The target is demethylmenaquinone methyltransferase from Actinomycetota.

Target sequence: MSRAGLDKNPREVAEMFDGVAKGYDRTNSVMTMGFDRRWREWSRRVLDARPGEKVLDLAAGTAVSTVEYAATGAWCVAADFSLGMLQTGAHRQVPKVAADAMRLPFADDSFDAVTVSFGIRNFHDPEAALREMARVVRPGGRVVVCEVSTPTFRPFRFVYKRYLLWILPFISRFVSSNPEAYKYLAESMRTWPDQREFGEIVARAGWEDVAWMNLTGGLVALHRATKPTGNPATKSTEKPTDKTADKPA

Starting binder sequence: DDFDFDDDDAELFNDINVNGRSILLALKDDNVYVLVRKDGKIAKKSIKIKDDDNLEDVIDELKDFVDDFDGDDDDFLDFMFDDFLELIRFFRRS

The two are predicted to dock like this:
């Protein structure tokens, strides 16, 4: 519990998983990274960052994905609670901010899109974080969340079995070297909402047009949603001096 | 064609919910199956893959089938079918 249990203290979580990494062989890391690279690619395609857009990559870690998003010409900021993770990615040429997801240090409506990959499960209050993401994204802007989800094992048994046969032996070695990391992972997976339930959380946080899709048989899910444009202030149409600032991508 | 989407022998499956529309994809042997469900209505289609060179055409035909079901386009559907196409290629190369 105290080691990133109910409170989900970000530093305690990071320290716990440091021990897990020590049990890996570089060959095994390459195979595991093949899976995460695929999921990052789909997240990038769904996000669809375009030239001229401003993108916030929350819980960005070492900013690997942030650089990929910026390659389109979008202006992308990597934010993470862990200063150590951001420093590890210092060689990557994107703006970086140490930030709490529940109190982002950005003005209202500053971004066209926000994304979080494999981080929101560890937030203290995911709904509050999604509400804060909605605050910093402009009306009509979007959120993309990529996170471990509830596997739909039965229809994709062969696919899931192949991934498990490649990963499970290495997970077993992780468990042997750090049993508490395994308990945290198992508890996190048991308590995380399924694809529909998480979509409801996104909607409660103020997002609309919530959609999701499974990746890899439901082991990972992508959720996408849009910030409402329901303020009739758009009837005054444009800021006097800024006709194109918020609309052109 | 009486494919059951709960079939344990099916390979590759993707599941998506967009605008209240549930879409299930499966591969069994060389046949690709899609089931679309919305508001209690269900439609199914299957297409045999003859070779890997025409796989994109098979996927495009499935996209058209889903679009014809209720005519509500979404780029999320394109990404779902692209993900499924890549999974099929991965496993057929293995």
């Amino acid at each position: 519990m105290s080691r990133a249990g109910l409170d989900k203290n970000p530093r305690e979580v990071a320290e716990m998983f440091d021990g897990v990494a020590k049990g890996y062989d570089r060959t095994n890391s390459v195979m595991t990274m093949g899976f995460d690279r695929r999921w990052r690619e789909w997240s990038r395609r769904v996000l669809d960052a375009r030239p001229g857009e401003k993108v916030l990559d929350l819980a960005a870690g070492t900013a690997v994905s942030t650089v990929e998003y910026a390659a389109t010409g979008a202006w992308c900021v990597a934010a993470d609670f862990s200063l150590g993770m951001l420093q590890t990615g210092a060689h990557r040429q994107v703006p970086k901010v140490a930030a709490d997801a529940m109190r982002l240090p950005f003005a209202d409506d500053s971004f066209d899109a926000v994304t979080v990959s494999f981080g929101i499960r560890n937030f203290h209050d995911p709904e509050a974080a999604l509400r804060e993401m909605a605050r910093v994204v402009r009306p009509g802007g979007r959120v993309v969340v990529c996170e471990v989800s509830t596997p739909t094992f039965r229809p994709f048994r062969f696919v899931y079995k192949r991934y498990l046969l490649w990963i499970l032996p290495f997970i077993s070695r992780f468990v042997s070297s750090n049993p508490e990391a395994y308990k945290y992972l198992a508890e996190s997976m048991r308590t995380w909402p399924d694809q529909r339930e998480f979509g409801e959380i996104v909607a409660r946080a103020g997002w609309e047009d919530v959609a999701w899709m499974n990746l890899t048989g439901g082991l990972v899910a992508l959720h996408r949603a849009t910030k409402p444009t329901g303020n009739p202030a758009t009837k005054s149409t444009e800021k006097p001096t800024d006709k194109t600032a918020d609309k052109p991508a | 064609d009486d494919f059951d989407f709960d079939d344990d022998d099916a390979e590759l499956f993707n599941d998506i919910n967009v605008n209240g529309r549930s879409i299930l994809l499966a591969l069994k042997d060389d046949n690709v199956y899609v089931l679309v469900r919305k508001d209690g209505k269900i439609a199914k289609k299957s297409i045999k893959i003859k070779d890997d060179d025409n796989l994109e055409d098979v996927i495009d035909e499935l996209k058209d089938f889903v679009d014809d079901f209720d005519g509500d386009d979404d780029d999320f559907l394109d990404f779902m079918f692209d993900d499924f196409l890549e999974l099929i290629r991965f496993f057929r190369r293995s």

The structures and binding effects described here may be plausible, but all are computed predictions rather than measurements.

Problem: What happens to binding in the variant with D15P and L87N?

Solution: It is predicted to go down. Neither the starting binder nor this variant settles into a reliable pose, so contacts cannot explain the drop. In general, proline removes a backbone hydrogen-bond donor, here in the binder's first strand, and asparagine is a poorer helix former than leucine, here in its second helix. The starting design remains the current lead.

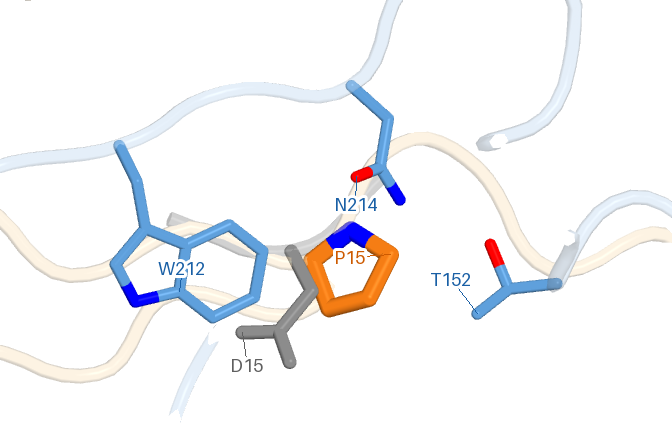
D15P near target Thr152, Trp212 and Asn214, with the old binder laid onto the new pose, the old side chain gray, the new one orange and target residues blue. Only one of the repeated predictions is pictured each time, with dashes for its possible hydrogen bonds; only those that persist from model to model count as bonds in the text.

Problem: Would S94Y leave the binder binding the target any differently from the current lead?

Solution: No, the prediction is essentially the same. The edit puts an aromatic ring on the binder's last residue, in a loop, but the placement on the target stays uncertain. It is not kept.

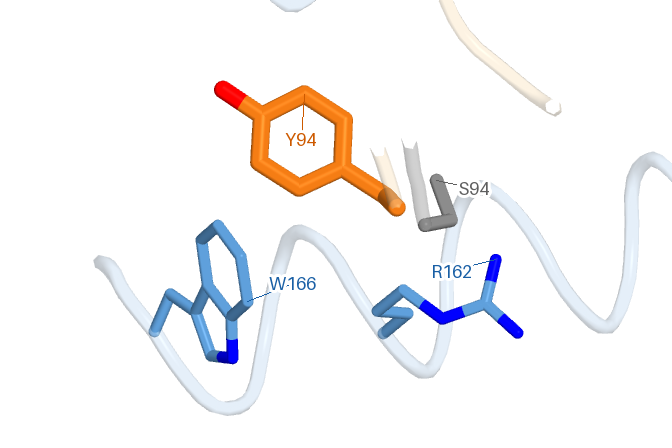
S94Y near target Arg162 and Trp166, with the old binder laid onto the new pose.

Problem: Does N17Y make this a weaker binder?

Solution: No, it is predicted to be a stronger one. A defined pose now appears, in which Tyr17, in the binder's first strand, lies against target Trp212 and hydrogen-bonds to it backbone to backbone. Tyrosine favors strands more than asparagine does and offers a broad ring, so it may help the binder's strand pair with the target's. This variant becomes the current lead.

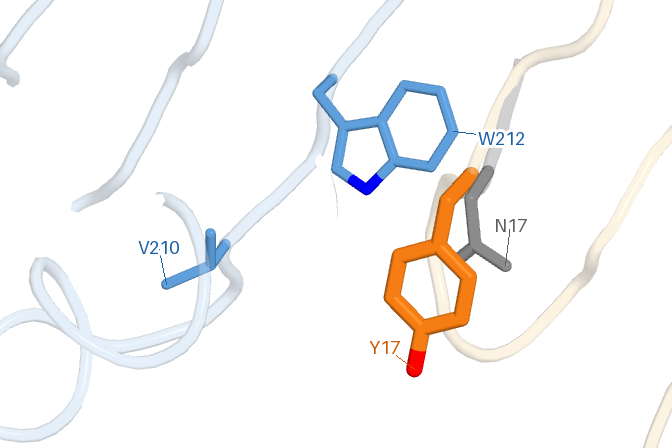
N17Y with target Val210 and Trp212.

Problem: Does the L87M variant still hold onto the target as well as before?

Solution: Yes, and the prediction is even better. In the binder's second helix, Leu87 only grazes target Gly217, whereas Met87 rests against target Arg38 and Thr216. The longer, unbranched side chain probably reaches a surface that leucine misses. L87M joins the current lead.

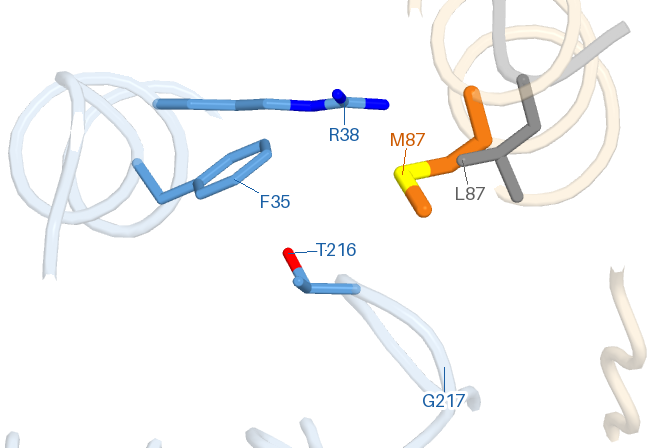
L87M with target Phe35, Arg38, Thr216 and Gly217.

Problem: Does I16L hurt binding?

Solution: No, predicted binding is essentially unchanged. Isoleucine and leucine at this position in the binder's first strand both sit against target Met213, which appears indifferent to where the greasy side chain branches. The current lead keeps Ile16.

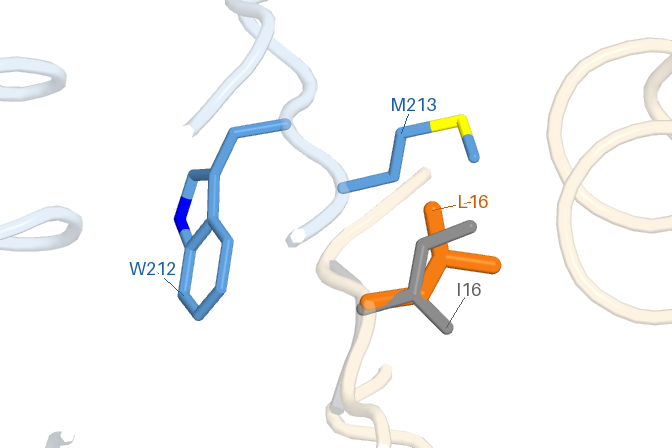
I16L with target Trp212 and Met213.

Problem: What happens to binding in the Y17W variant?

Solution: It likely stays put. Binder Trp17 preserves the backbone hydrogen bond and the packing with target Trp212, and also reaches target Arg196. The added contact brings no clear predicted gain, suggesting that either aromatic ring does the job. Tyr17 stays.

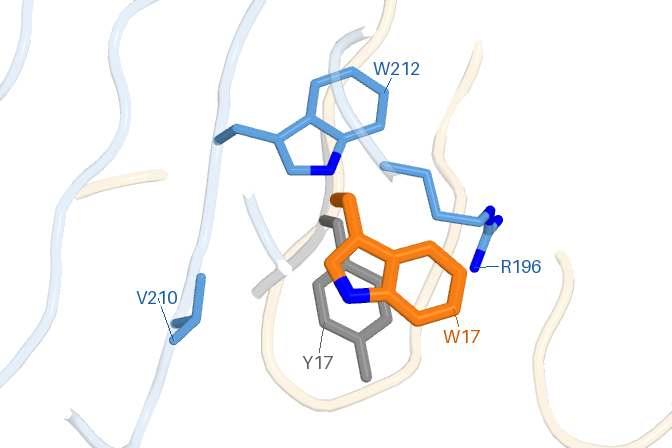
Y17W with target Arg196, Val210 and Trp212.

Problem: Would D15P, Y17D and M87F together make the binder bind any differently?

Solution: Yes, far more weakly in the prediction, and the pose is no longer dependable. In the current lead, binder Asp15 hydrogen-bonds to target Asn214 through both backbone and side chain, and Asp15 and Tyr17 lie against target Trp212. Proline could disrupt the strand pairing, aspartate removes the ring at 17, and phenylalanine may fit less well than Met87 beside target Arg38 and Thr216. The blame cannot be divided, and all are discarded.

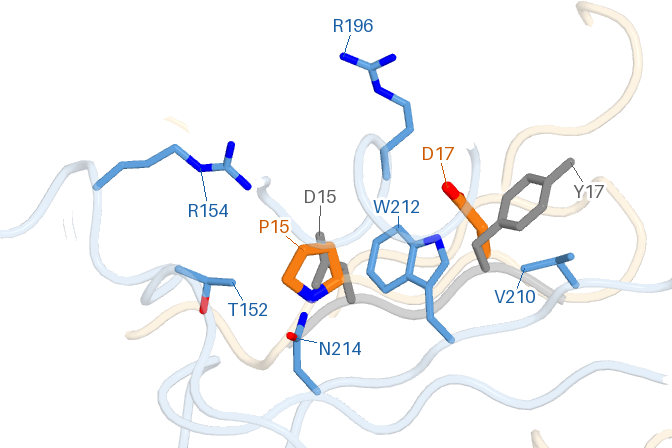
D15P and Y17D near target Thr152, Trp212 and Asn214, with the variant laid onto the earlier design's pose.

Problem: Do I16W and F76V make this a weaker binder?

Solution: Yes, a far weaker one by prediction, with no settled pose. Phe76, in the binder's second helix, normally nestles among target Val46, Ala211, Trp212, Met213, Leu222 and Arg224. Valine is probably too small for this largely nonpolar patch, while tryptophan at binder position 16 may crowd target Met213. Either could be responsible, and neither is kept.

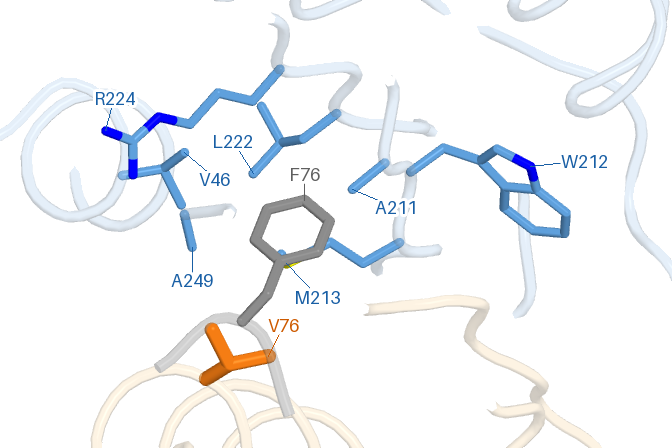
F76V with target Val46, Ala211, Trp212, Met213, Leu222 and Arg224.

Problem: With A10G and M80Y, does the binder still hold on as well as before?

Solution: Yes, it is expected to hold on even better. The direct changes are modest: loop residue Gly10 brushes target Phe153, where alanine had no steady contact, and Tyr80 in the second helix skims target Met213 as methionine did. However, binder Asp9 now leans on target Phe153 and Arg154. Glycine's flexibility may let the loop draw closer, though its effect cannot be separated from the tyrosine's. Both edits enter the current lead.

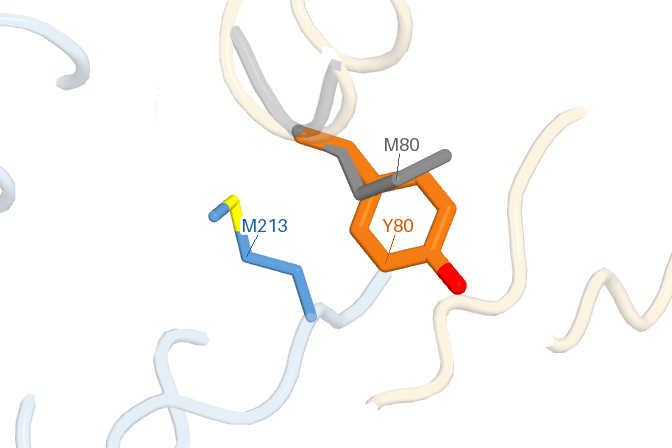
M80Y beside target Met213, with the old binder laid onto the new pose.

Problem: Do D7T and D15I hurt binding?

Solution: Yes, predicted binding suffers badly and the pose becomes uncertain. Asp7, in a binder loop, makes only glancing contact with target Arg154, but binder Asp15 hydrogen-bonds to target Thr152 and Asn214. Isoleucine's side chain cannot form such bonds, making D15I the likelier cause, although D7T may contribute. The current lead stands.

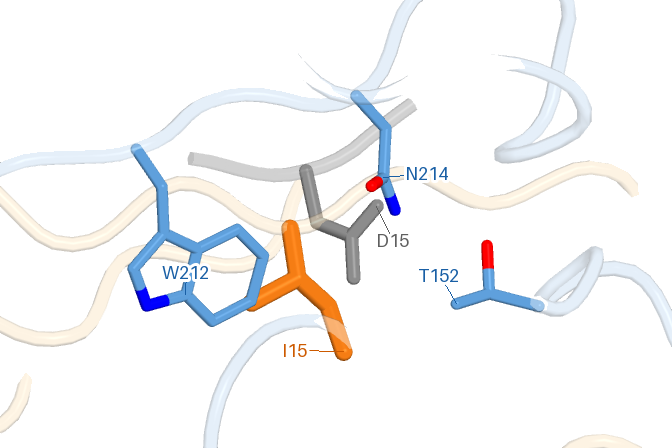
D15I with target Thr152, Trp212 and Asn214.

Problem: What happens to binding in the D15Q variant?

Solution: It is predicted to fall sharply. Binder Gln15 retains the backbone pairing with target Asn214 and the contact with target Trp212, but loses the side-chain hydrogen bonds to target Thr152 and Asn214. Binder Asp9 and Phe13 leave target Phe153, and binder Asn14 loses its bond to the target's Asn214 backbone. New contacts, from binder Leu12 to target Phe153 and binder Asp83 to target Thr216, do not compensate. Polarity alone seems insufficient here, with aspartate's short reach or charge probably mattering, so Asp15 stays.

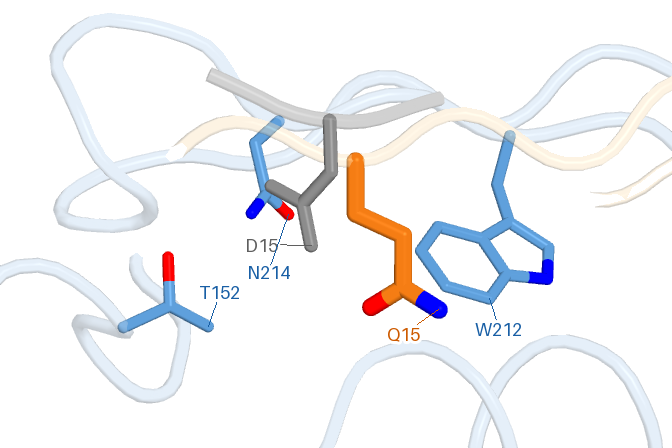
D15Q with target Thr152, Trp212 and Asn214.

Problem: Would D8R, D74E and E86D leave binding any different from that of the current lead?

Solution: Yes, it is modelled as much weaker. Binder loop residue Glu74 keeps the salt bridge to target Arg224, but the shorter Asp86 in the second helix merely touches target Arg38, where glutamate formed a salt bridge. Binder Arg8 lies against target Thr152, whereas aspartate grazed target Arg154, and neighboring Asp9 loses its salt bridge to Arg154 and its packing there and on target Phe153. Charge repulsion in the loop and reduced reach in the helix are both plausible causes. No edit is carried forward.

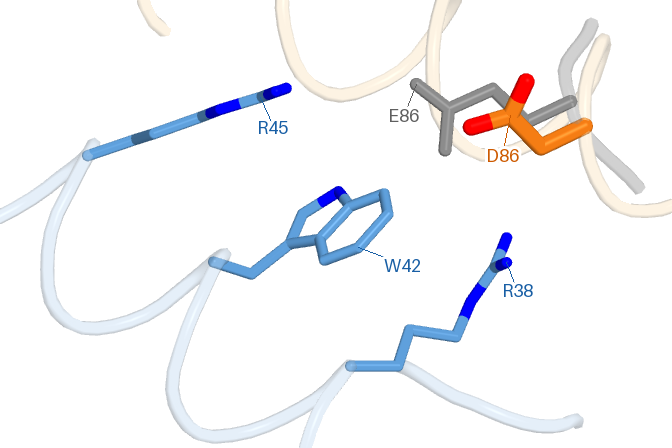
E86D with target Arg38, Trp42 and Arg45.

Problem: Does D9Y make this a weaker binder?

Solution: Yes, far weaker according to the prediction. Binder Asp9 forms a salt bridge with target Arg154, hydrogen-bonds to its backbone and touches target Phe153. Tyrosine keeps only packing against Arg154, and binder Asn14 also loses its bond to the backbone of target Asn214. A neutral ring appears a poor substitute for the acid, so Asp9 remains.

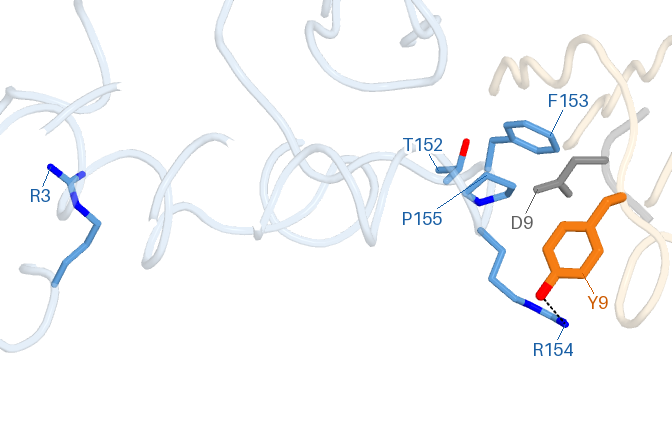
D9Y with target Thr152, Phe153, Arg154 and Pro155.

Problem: Does the variant with I16A, S22T and D83E hold onto the target as well as before?

Solution: Yes, and better still in the model. Binder Ala16 still meets target Met213, while position 22, in the second strand, has no lasting target contact either way. In the second helix, Glu83 gives up aspartate's hydrogen bonds to target Arg38 and Trp42 but keeps the Arg38 salt bridge and Trp42 packing, and now also lies along target Arg38, Met213 and Leu215. Binder Asp8 gains a backbone hydrogen bond to target Arg154, and binder Glu86 settles against target Trp42, while binder Asp9 and Asp82 stop packing against target Phe153 and Trp42, respectively. Glutamate's extra length may help, but no edit is tested alone. All three join the current lead.

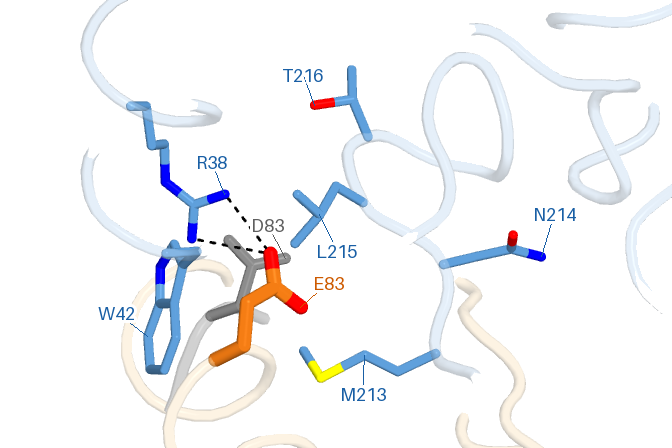
D83E with target Arg38, Trp42, Met213 and Leu215.

Problem: Do A16T and E83L hurt binding?

Solution: Yes, they are predicted to hurt it. Binder Thr16 stays against target Met213 and adds a hydrogen bond to the backbone of target Trp212. Binder Leu83 still touches target Trp42, Met213 and Leu215, but cannot form the salt bridge with target Arg38. The pose moves, binder Asp8 and Asp9 lose their bonds to target Arg154, and binder Phe13 leaves target Thr152. The missing charge is a reasonable suspect, though threonine may share responsibility. Neither edit is kept.

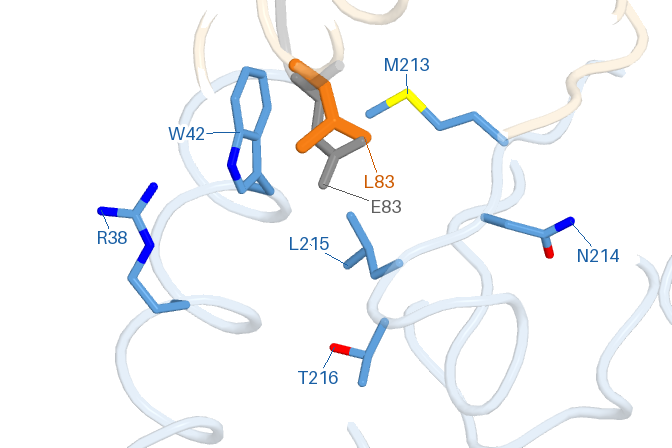
E83L with target Arg38, Trp42, Met213 and Leu215.

The best design overall carries A10G, I16A, N17Y, S22T, M80Y, D83E and L87M. It has a confidently modelled interface and is predicted to bind far better than the start.

Final binder sequence: DDFDFDDDDGELFNDAYVNGRTILLALKDDNVYVLVRKDGKIAKKSIKIKDDDNLEDVIDELKDFVDDFDGDDDDFLDFYFDEFLEMIRFFRRS

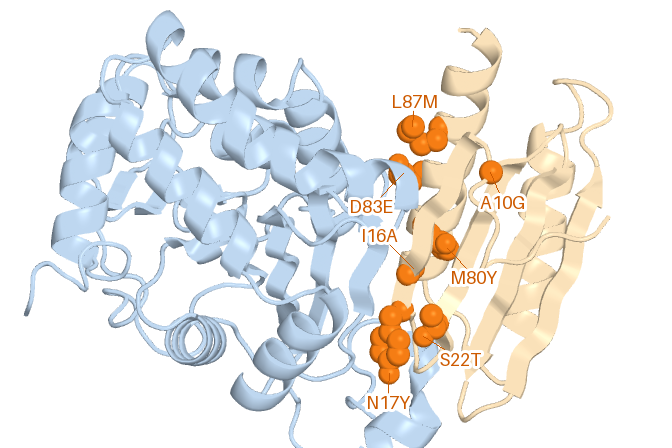
The whole final complex, with the target pale blue, the binder pale orange and side chains that differ from the start as orange spheres.

The predictions favor a binder strand paired with the target's strand from Trp212 to Asn214, with aspartate at binder position 15 and an aromatic ring at 17. Position 16 accommodates isoleucine, leucine or, alongside other edits, alanine. The preceding loop favors Asp9 facing target Arg154.

In the binder's second helix, the favored design sets Phe76 and Phe79 against the patch around target Val46, and flexible Met87 against target Arg38. Binder Glu83 and Glu86 pair with that arginine, Glu86 also with target Arg45, and Asp74 in a loop with target Arg224.

The clearest things to avoid are glutamine in place of Asp15 and tyrosine in place of Asp9. Combined edits also caution against proline or isoleucine at 15, tryptophan at 16, a smaller residue at 76, a positive charge at 8, a shorter acid at 86 and loss of the charge at 83.